User: Which surface of the twitching motility protein PilT, from Campylobacterales, does this nanobody cover?

Target sequence: MKFKTALMGLLFGFSSLYAKSYYVEAGEMFNVEPQLLWAIAKTESNFDIKALNKNKNGTYDIGIMQINSIHLPELKEKYNIEQEDLYNPRVNIHIGAMILKRCLNKHEGNLVNGVTCYNGRIKDNPYGKKVLEELSLALETYNAKENSSVAQRSN

Starting nanobody: QVQLQESGGGLEQAGDSLRLSCAASGLTSNYFRMGWFRQAPGKEREFVAYIQDLAGKTYYTNSVKGRFTISRDNAKNTVYLQMNSLKPEDTAVYYCARSSDLYTGVEEEDYDYWGQGTQVTVSS

In silico complex, binder last:
Amino acid sequence: MKFKTALMGLLFGFSSLYAKSYYVEAGEMFNVEPQLLWAIAKTESNFDIKALNKNKNGTYDIGIMQINSIHLPELKEKYNIEQEDLYNPRVNIHIGAMILKRCLNKHEGNLVNGVTCYNGRIKDNPYGKKVLEELSLALETYNAKENSSVAQRSN
Amino acid sequence: QVQLQESGGGLEQAGDSLRLSCAASGLTSNYFRMGWFRQAPGKEREFVAYIQDLAGKTYYTNSVKGRFTISRDNAKNTVYLQMNSLKPEDTAVYYCARSSDLYTGVEEEDYDYWGQGTQVTVSS
Repeated sequence: MKFKTALMGLLFGFSSLYAKSYYVEAGEMFNVEPQLLWAIAKTESNFDIKALNKNKNGTYDIGIMQINSIHLPELKEKYNIEQEDLYNPRVNIHIGAMILKRCLNKHEGNLVNGVTCYNGRIKDNPYGKKVLEELSLALETYNAKENSSVAQRSN
Repeated sequence: QVQLQESGGGLEQAGDSLRLSCAASGLTSNYFRMGWFRQAPGKEREFVAYIQDLAGKTYYTNSVKGRFTISRDNAKNTVYLQMNSLKPEDTAVYYCARSSDLYTGVEEEDYDYWGQGTQVTVSS
């Protein structure tokens, strides 16, 4: 759809091409929009692959998509993935996509709640709106550049 | 269609080394787990090793751990099995196998695609 085309252009236009292709790889694997994965990574860590943030409940969030440590037992048992692996952006983005897919399935038909689920509880949580605003802003910037290029050619 | 082709099998003496290759074609992505199985005459096919695509993690059955090394070349979609300190009990047909699932497993049922096999014979 339009999101894929516009965001693919933005992803290719930035440095860190490998990180951009990881969003496409993970999106294909888990059937989620690559642009949404990108927006979560920007919102969660501003693309900091080494991010580590402690939470009040004793858990912590790891890497570019801020994977919560509550997932570590499952990741080790089922996928042989440990915390150290989550600092690899390819691993982190794929695991983030898996978690997002679970959330989207849980809230089928409600994209805002599905995205908010990635962060936590739905009630009184602006997270999903924040992520989707980041995505919308990125798409608006891309469209403005396209329109400016067309206007320059119409001399 | 996914196709797997093993190569590199042959006749070796105990203590020698051999490297098997498994070339994959028909893949639409890099999302796959590659493994090696082997079947000795009169025995059931048994797991040897796998490499998990996502994190590059490896796992080996106990009888080959420390002697065999699995690796991959992402650019060539090829997986290798370096077999050092070969023993007569390593004599078998070696099969490579692929799964498109992230789940790590050592059972035949965990793999979707199989090669035709390559014979490795190790004499005393």

Advisor: It covers a mostly helical patch where the target's Met29, Phe30, Tyr79, Val91 and His94 offer packing surface among the charged Glu25, Lys78, Asp85 and Arg90. From the nanobody's CDR1, Tyr31 lies against Glu25, Glu28, Met29 and His94. In CDR2, Asp53 and Lys57 form salt bridges with Arg90 and Asp85 respectively, while Leu54 rests on Arg90, Val91 and His94. CDR3 residues 102 to 104 cover the area around Lys78 and Tyr79.

Every structure and binding outcome here comes from prediction, with nothing measured. Residues are numbered sequentially along each chain, without an antibody scheme.

User: What does Tyr31→Pro + Leu102→Ile + Tyr103→Glu do in the first round?

Advisor: Computed binding goes up, and all three substitutions carry forward. Pro31 keeps the packing against the target's Glu25, Met29 and His94, giving up Glu28 and a hydrogen bond to the Glu25 backbone. In CDR3, Ile102 retains target Met29 and Tyr79 but loses Phe30, position 103 moves from Lys78 to Tyr79, and the binder's Thr104 picks up Asn80. Proline may stiffen CDR1, but no single substitution can take the credit.

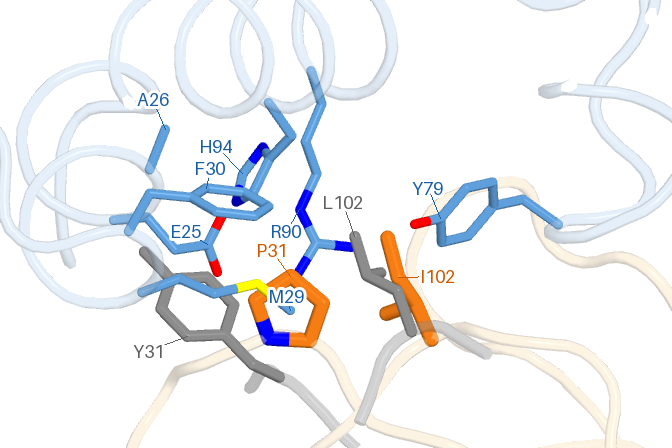
Tyr31→Pro and Leu102→Ile, with old side chains gray, new ones orange, and target residues including Glu25, Met29, Tyr79 and His94 blue. Here and below, any dashes link polar atoms that lie close in one sampled model; only those that persist from model to model count as bonds in the text.

User: What about Tyr50→Ser + Ser100→Trp on top of that?

Advisor: The pair is predicted to be very damaging and is dropped. Tyr50 in CDR2 only grazes target Asn80, as Ser100 in CDR3 does target Met29. The variant cannot be placed reliably, so its contacts offer no explanation.

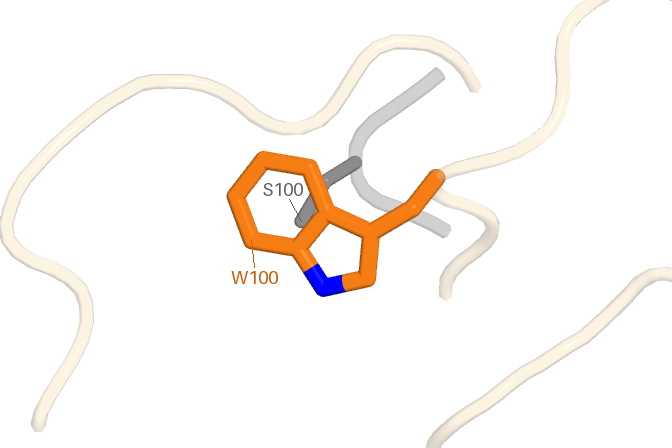
Ser100→Trp laid onto the earlier design's pose, with no target residue near enough to draw.

User: How does Ala55→Thr fare?

Advisor: It is expected to help, and it is kept. This CDR2 position trades contact with target Asp85 for Ile81, a plausible partner for threonine's methyl group. The binder's Lys57 now hydrogen-bonds to the backbone of target Asn80 instead of packing against that residue, and Ile102 reaches target Phe30, although Gln52 loses its bond to the backbone of target Tyr79.

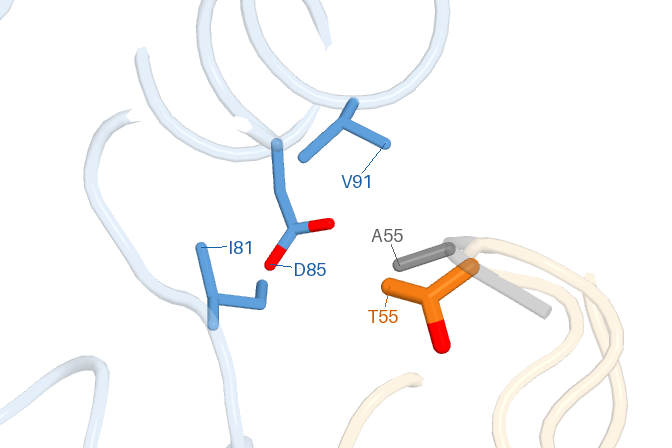
Ala55→Thr beside target Ile81, Asp85 and Val91.

User: And Ser29→Thr in the nanobody's CDR1?

Advisor: Computed binding goes up, so Thr29 joins the best design so far. Serine hydrogen-bonds to target Lys20, whereas threonine has no lasting contact with the target. The contacts do not explain the gain.

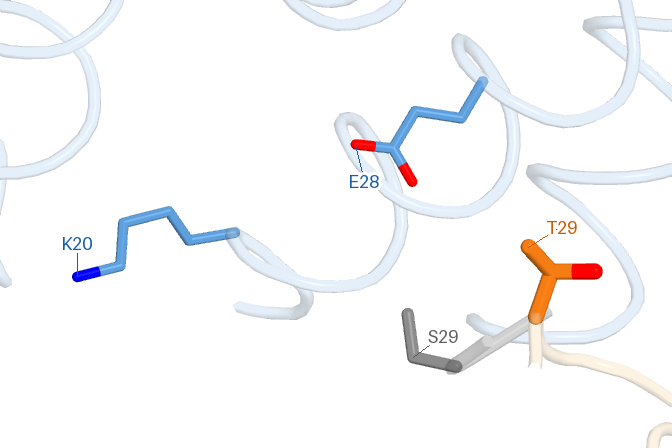
Ser29→Thr with target Lys20 and Glu28.

User: What happens with Pro31→Ser?

Advisor: Computed binding goes down sharply, and proline stays. Serine still touches the target's Met29 and His94 and adds hydrogen bonds to Arg90 and His94. However, it loses Glu25, and the binder's Asp53 loses its backbone hydrogen bond to Arg90. The new bonds may come at the expense of a better arrangement.

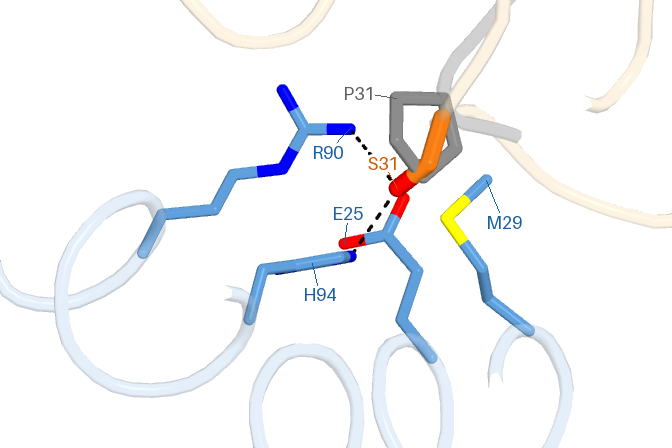
Pro31→Ser among target Glu25, Met29, Arg90 and His94.

User: And the combination Pro31→Ser + Leu54→Met?

Advisor: This is expected to hurt badly, and neither is kept. Pro31 and Leu54 both lean on target His94, so changing them together may unsettle that area, but the variant has no trustworthy placement. Since serine alone is already very costly, methionine's own effect is unknown.

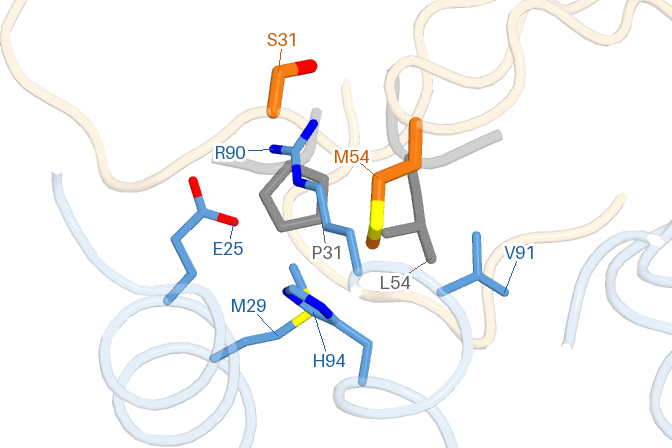
Pro31→Ser and Leu54→Met with target Glu25, Met29, Arg90, Val91 and His94.

User: What comes of Leu54→Glu + Ile102→Trp + Glu103→Tyr?

Advisor: The trio is predicted to be highly damaging and is set aside. Glu54 gains a salt bridge with target Arg90 and a hydrogen bond to Asn88. Trp102 spreads across the target's Phe30, Tyr79, Ile81, Val91, His94 and Ile95, while Tyr103 stays on Tyr79. But the nanobody shifts, and Pro31 loses its hold on target Glu25, Met29 and His94. The bulky tryptophan may displace CDR1, though this round does not isolate it.

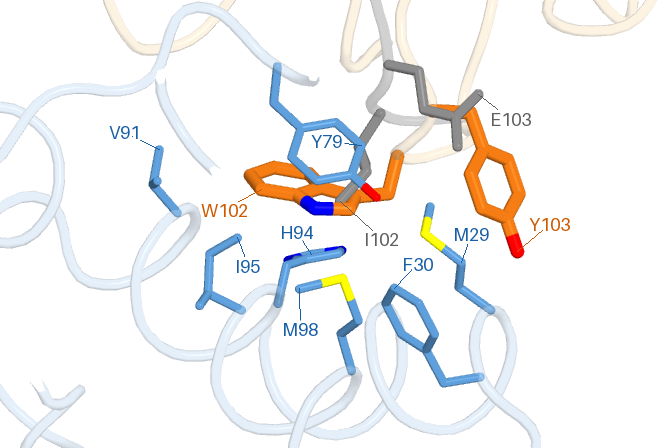
Ile102→Trp and Glu103→Tyr with target residues including Phe30, Tyr79, Val91, His94 and Ile95.

User: How about Pro31→Arg + Asp101→Ser?

Advisor: Computed binding goes far down, leaving the best design so far unchanged. Arg31 forms a salt bridge with target Glu25, but gives up proline's packing and brings a positive charge near target Arg90. The binder's Phe32 now touches target Met29, while Ser101 in CDR3 loses aspartate's faint contact with it. Repulsion and lost packing are plausible causes, and either substitution could contribute.

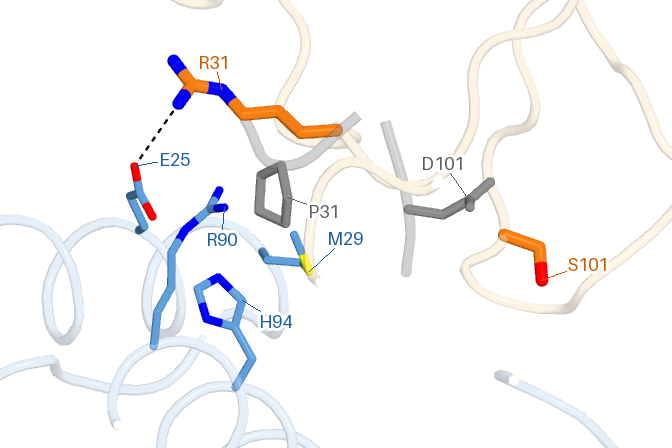
Pro31→Arg and Asp101→Ser with target Glu25, Met29, Arg90 and His94.

User: What does Asp101→Leu do?

Advisor: It is expected to hurt, so aspartate remains. Asp101 only brushes target Met29, and leucine finds no stable partner, although the binder's Gln52 regains its bond to the backbone of target Tyr79. The contacts explain little here; aspartate may instead support the shape of CDR3.

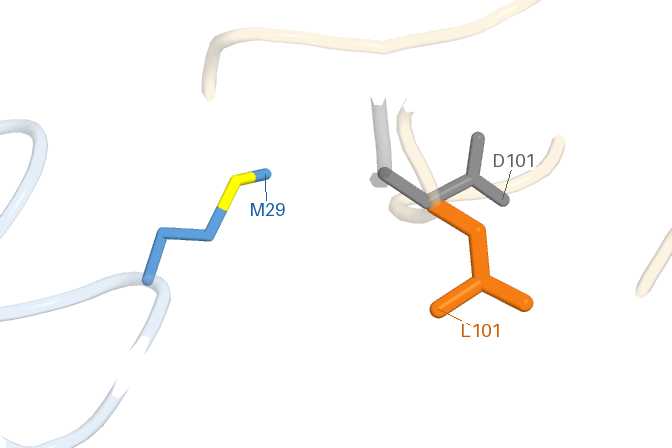
Asp101→Leu near target Met29.

User: And Thr104→Phe?

Advisor: That substitution is predicted to be severely damaging and is discarded. The backbone-to-backbone hydrogen bond with target Lys78 survives, but threonine's side-chain bond to that backbone disappears, along with its packing against Tyr79. A large, flat ring probably fits this spot poorly.

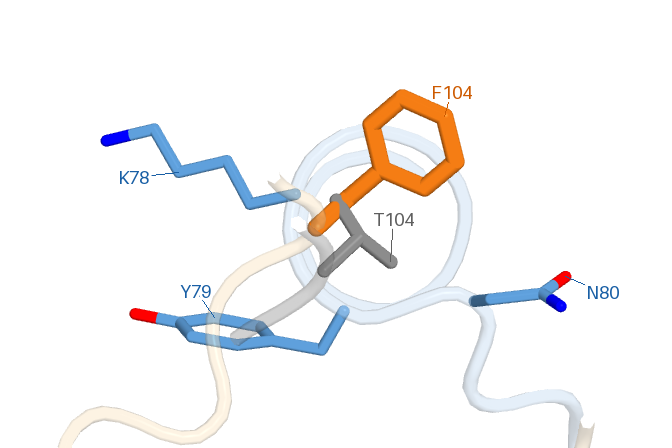
Thr104→Phe beside target Lys78, Tyr79 and Asn80.

User: What is the result of Pro31→Val?

Advisor: Computed binding goes down, and proline is retained. Valine meets the same target residues, Glu25, Met29 and His94, so the contacts alone do not account for the difference. Proline's ring restricts the backbone, which may hold CDR1 in a suitable shape.

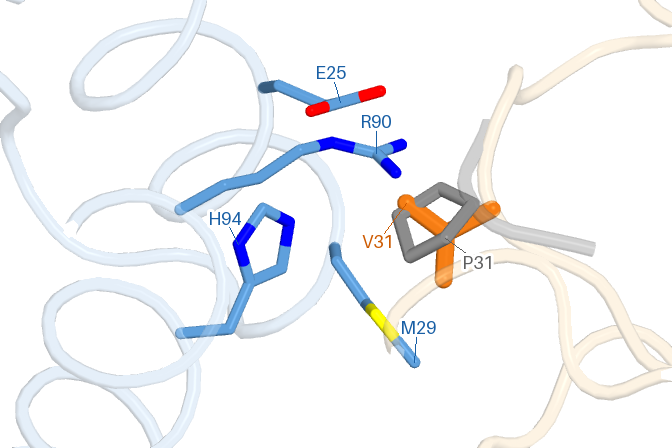
Pro31→Val with target Glu25, Met29, Arg90 and His94.

User: How does Lys57→His turn out?

Advisor: It is expected to hurt a great deal, so lysine stays. Histidine preserves the hydrogen bond to the backbone of target Asn80, but the salt bridge with Asp85 becomes a hydrogen bond. The binder's Asp53 also loses its backbone bond to target Arg90. Being shorter and mostly neutral, histidine likely complements Asp85 less well.

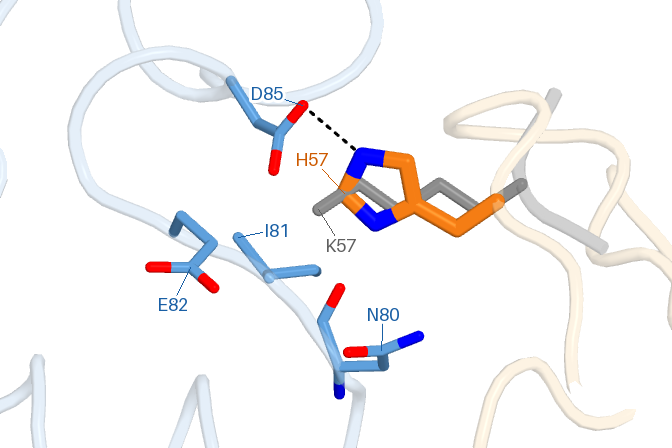
Lys57→His with target Asn80, Ile81, Glu82 and Asp85.

User: What about Asp53→His + Glu103→Asp + Thr104→Ser?

Advisor: Together they send computed binding steeply down, and none is kept. His53 removes the negative charge that pairs with target Arg90, while the other two trim side chains that rest on target Tyr79. Either loss could matter, but the modelled placement is too uncertain to show which contacts survive.

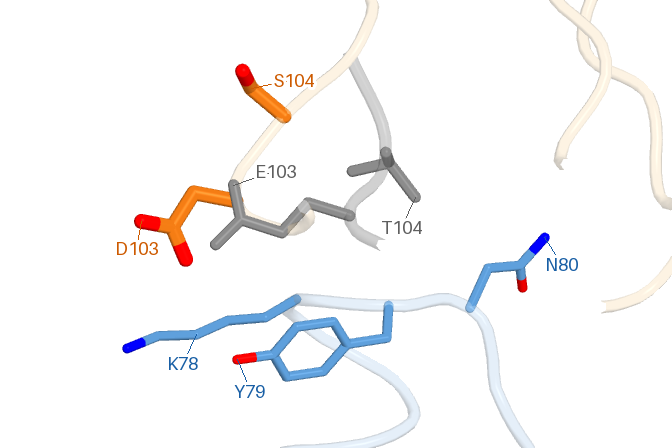
Glu103→Asp and Thr104→Ser laid onto the earlier design's pose, with target Lys78, Tyr79 and Asn80.

User: And Glu103→Arg + Thr104→Ile?

Advisor: This pair is predicted to be advantageous, and both enter the best design so far. Ile104 gives up threonine's side-chain hydrogen bond but keeps the backbone bond with target Lys78, and it nestles against Lys78, Tyr79 and Asn80. Arg103 stays on target Tyr79, though its charge sits near the similarly charged Lys78. Broader packing may outweigh that repulsion, but the two effects cannot be separated.

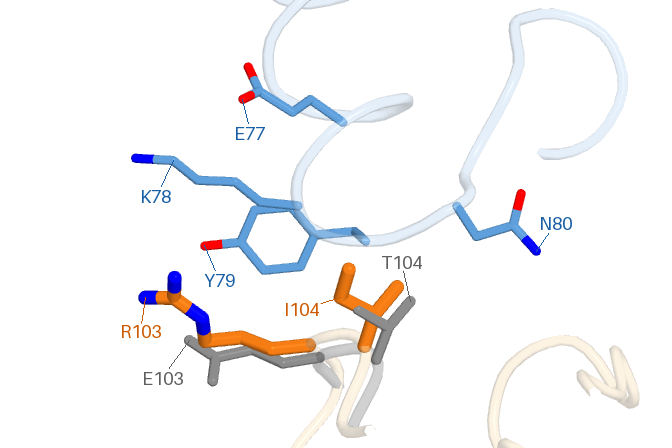
Glu103→Arg and Thr104→Ile with target Glu77, Lys78, Tyr79 and Asn80.

User: What follows from Asn30→Leu + Tyr50→Phe?

Advisor: They are expected to hurt and are left out. In CDR1, Asn30 skims the target's Glu25, Met29 and Arg90, whereas leucine settles against Glu28 and Met29. Neither side chain at binder position 50 has a persistent target contact. The added packing leaves the decline unexplained.

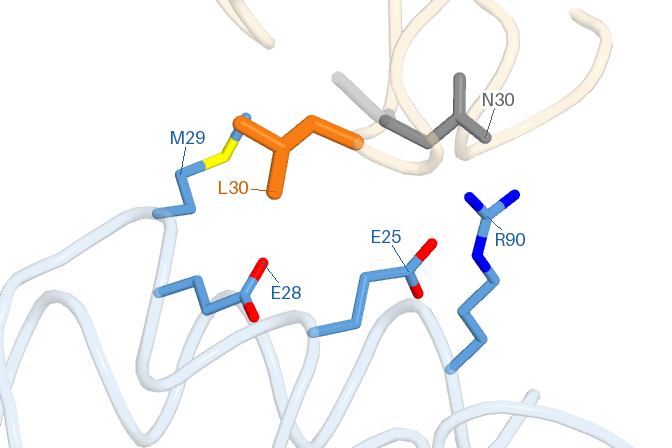
Asn30→Leu with target Glu25, Glu28, Met29 and Arg90.

User: What does Asp101→Asn do?

Advisor: Computed binding goes down, so Asp101 stays. The light touch on target Met29 vanishes and the binder's Ile102 loses target Phe30, although Gln52 regains its bond to the backbone of target Tyr79. Asparagine is similar in size but neutral. Taken with the leucine result, this suggests that the charge matters, perhaps in positioning CDR3.

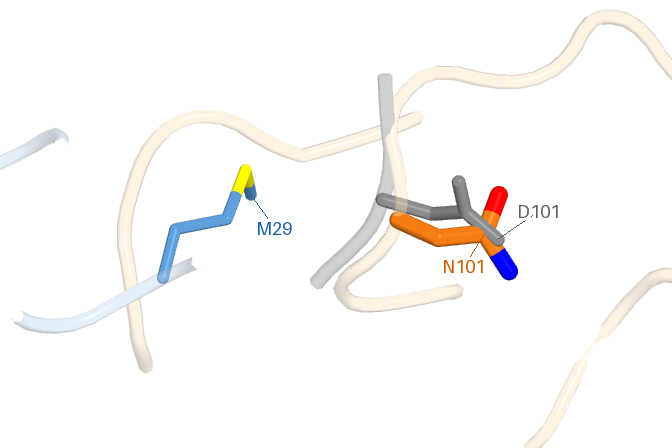
Asp101→Asn near target Met29.

User: Which design is best overall?

Advisor: It carries Ser29→Thr + Tyr31→Pro + Ala55→Thr + Leu102→Ile + Tyr103→Arg + Thr104→Ile. Its computed binding is far above that of the start, and its interface is predicted with confidence.

Final nanobody: QVQLQESGGGLEQAGDSLRLSCAASGLTTNPFRMGWFRQAPGKEREFVAYIQDLTGKTYYTNSVKGRFTISRDNAKNTVYLQMNSLKPEDTAVYYCARSSDIRIGVEEEDYDYWGQGTQVTVSS

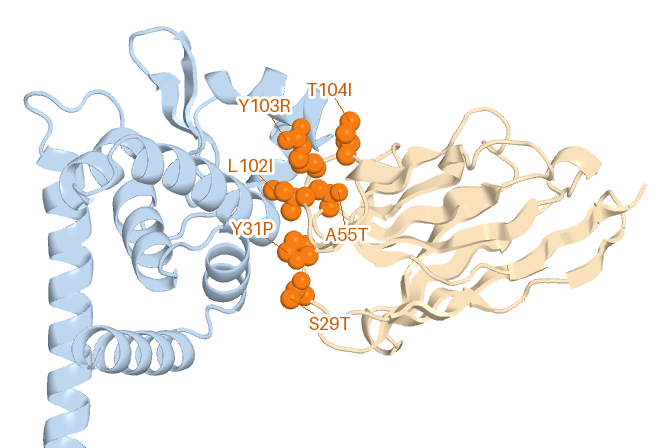
The whole final complex, with the target pale blue, the binder pale orange and side chains that differ from the start as orange spheres.

User: So what does this target want from a binder?

Advisor: The predictions favor compact nonpolar packing alongside matched charges. In CDR1, they prefer proline at 31, against the target's Glu25, Met29 and His94. In CDR2, they favor an acidic Asp53 facing target Arg90 and a long, positive Lys57 facing target Asp85. Between these, Leu54 covers target Arg90, Val91 and His94, and Thr55 meets target Ile81.

In CDR3, the favored design sets branched aliphatic side chains on target Tyr79: Ile102 also reaches Met29 and Phe30, and Ile104 holds a backbone bond with Lys78. Binder position 103 touches Tyr79 with either charge. These CDR3 choices arrive in combinations, so their individual value is less certain. The binder's Thr29 and Asp101 are also preferred, despite little direct contact.

The predictions argue against serine or valine at 31, phenylalanine at 104, and removing the charge at 57 or 101. They also disfavor gaining new contacts at the cost of the packing around Pro31.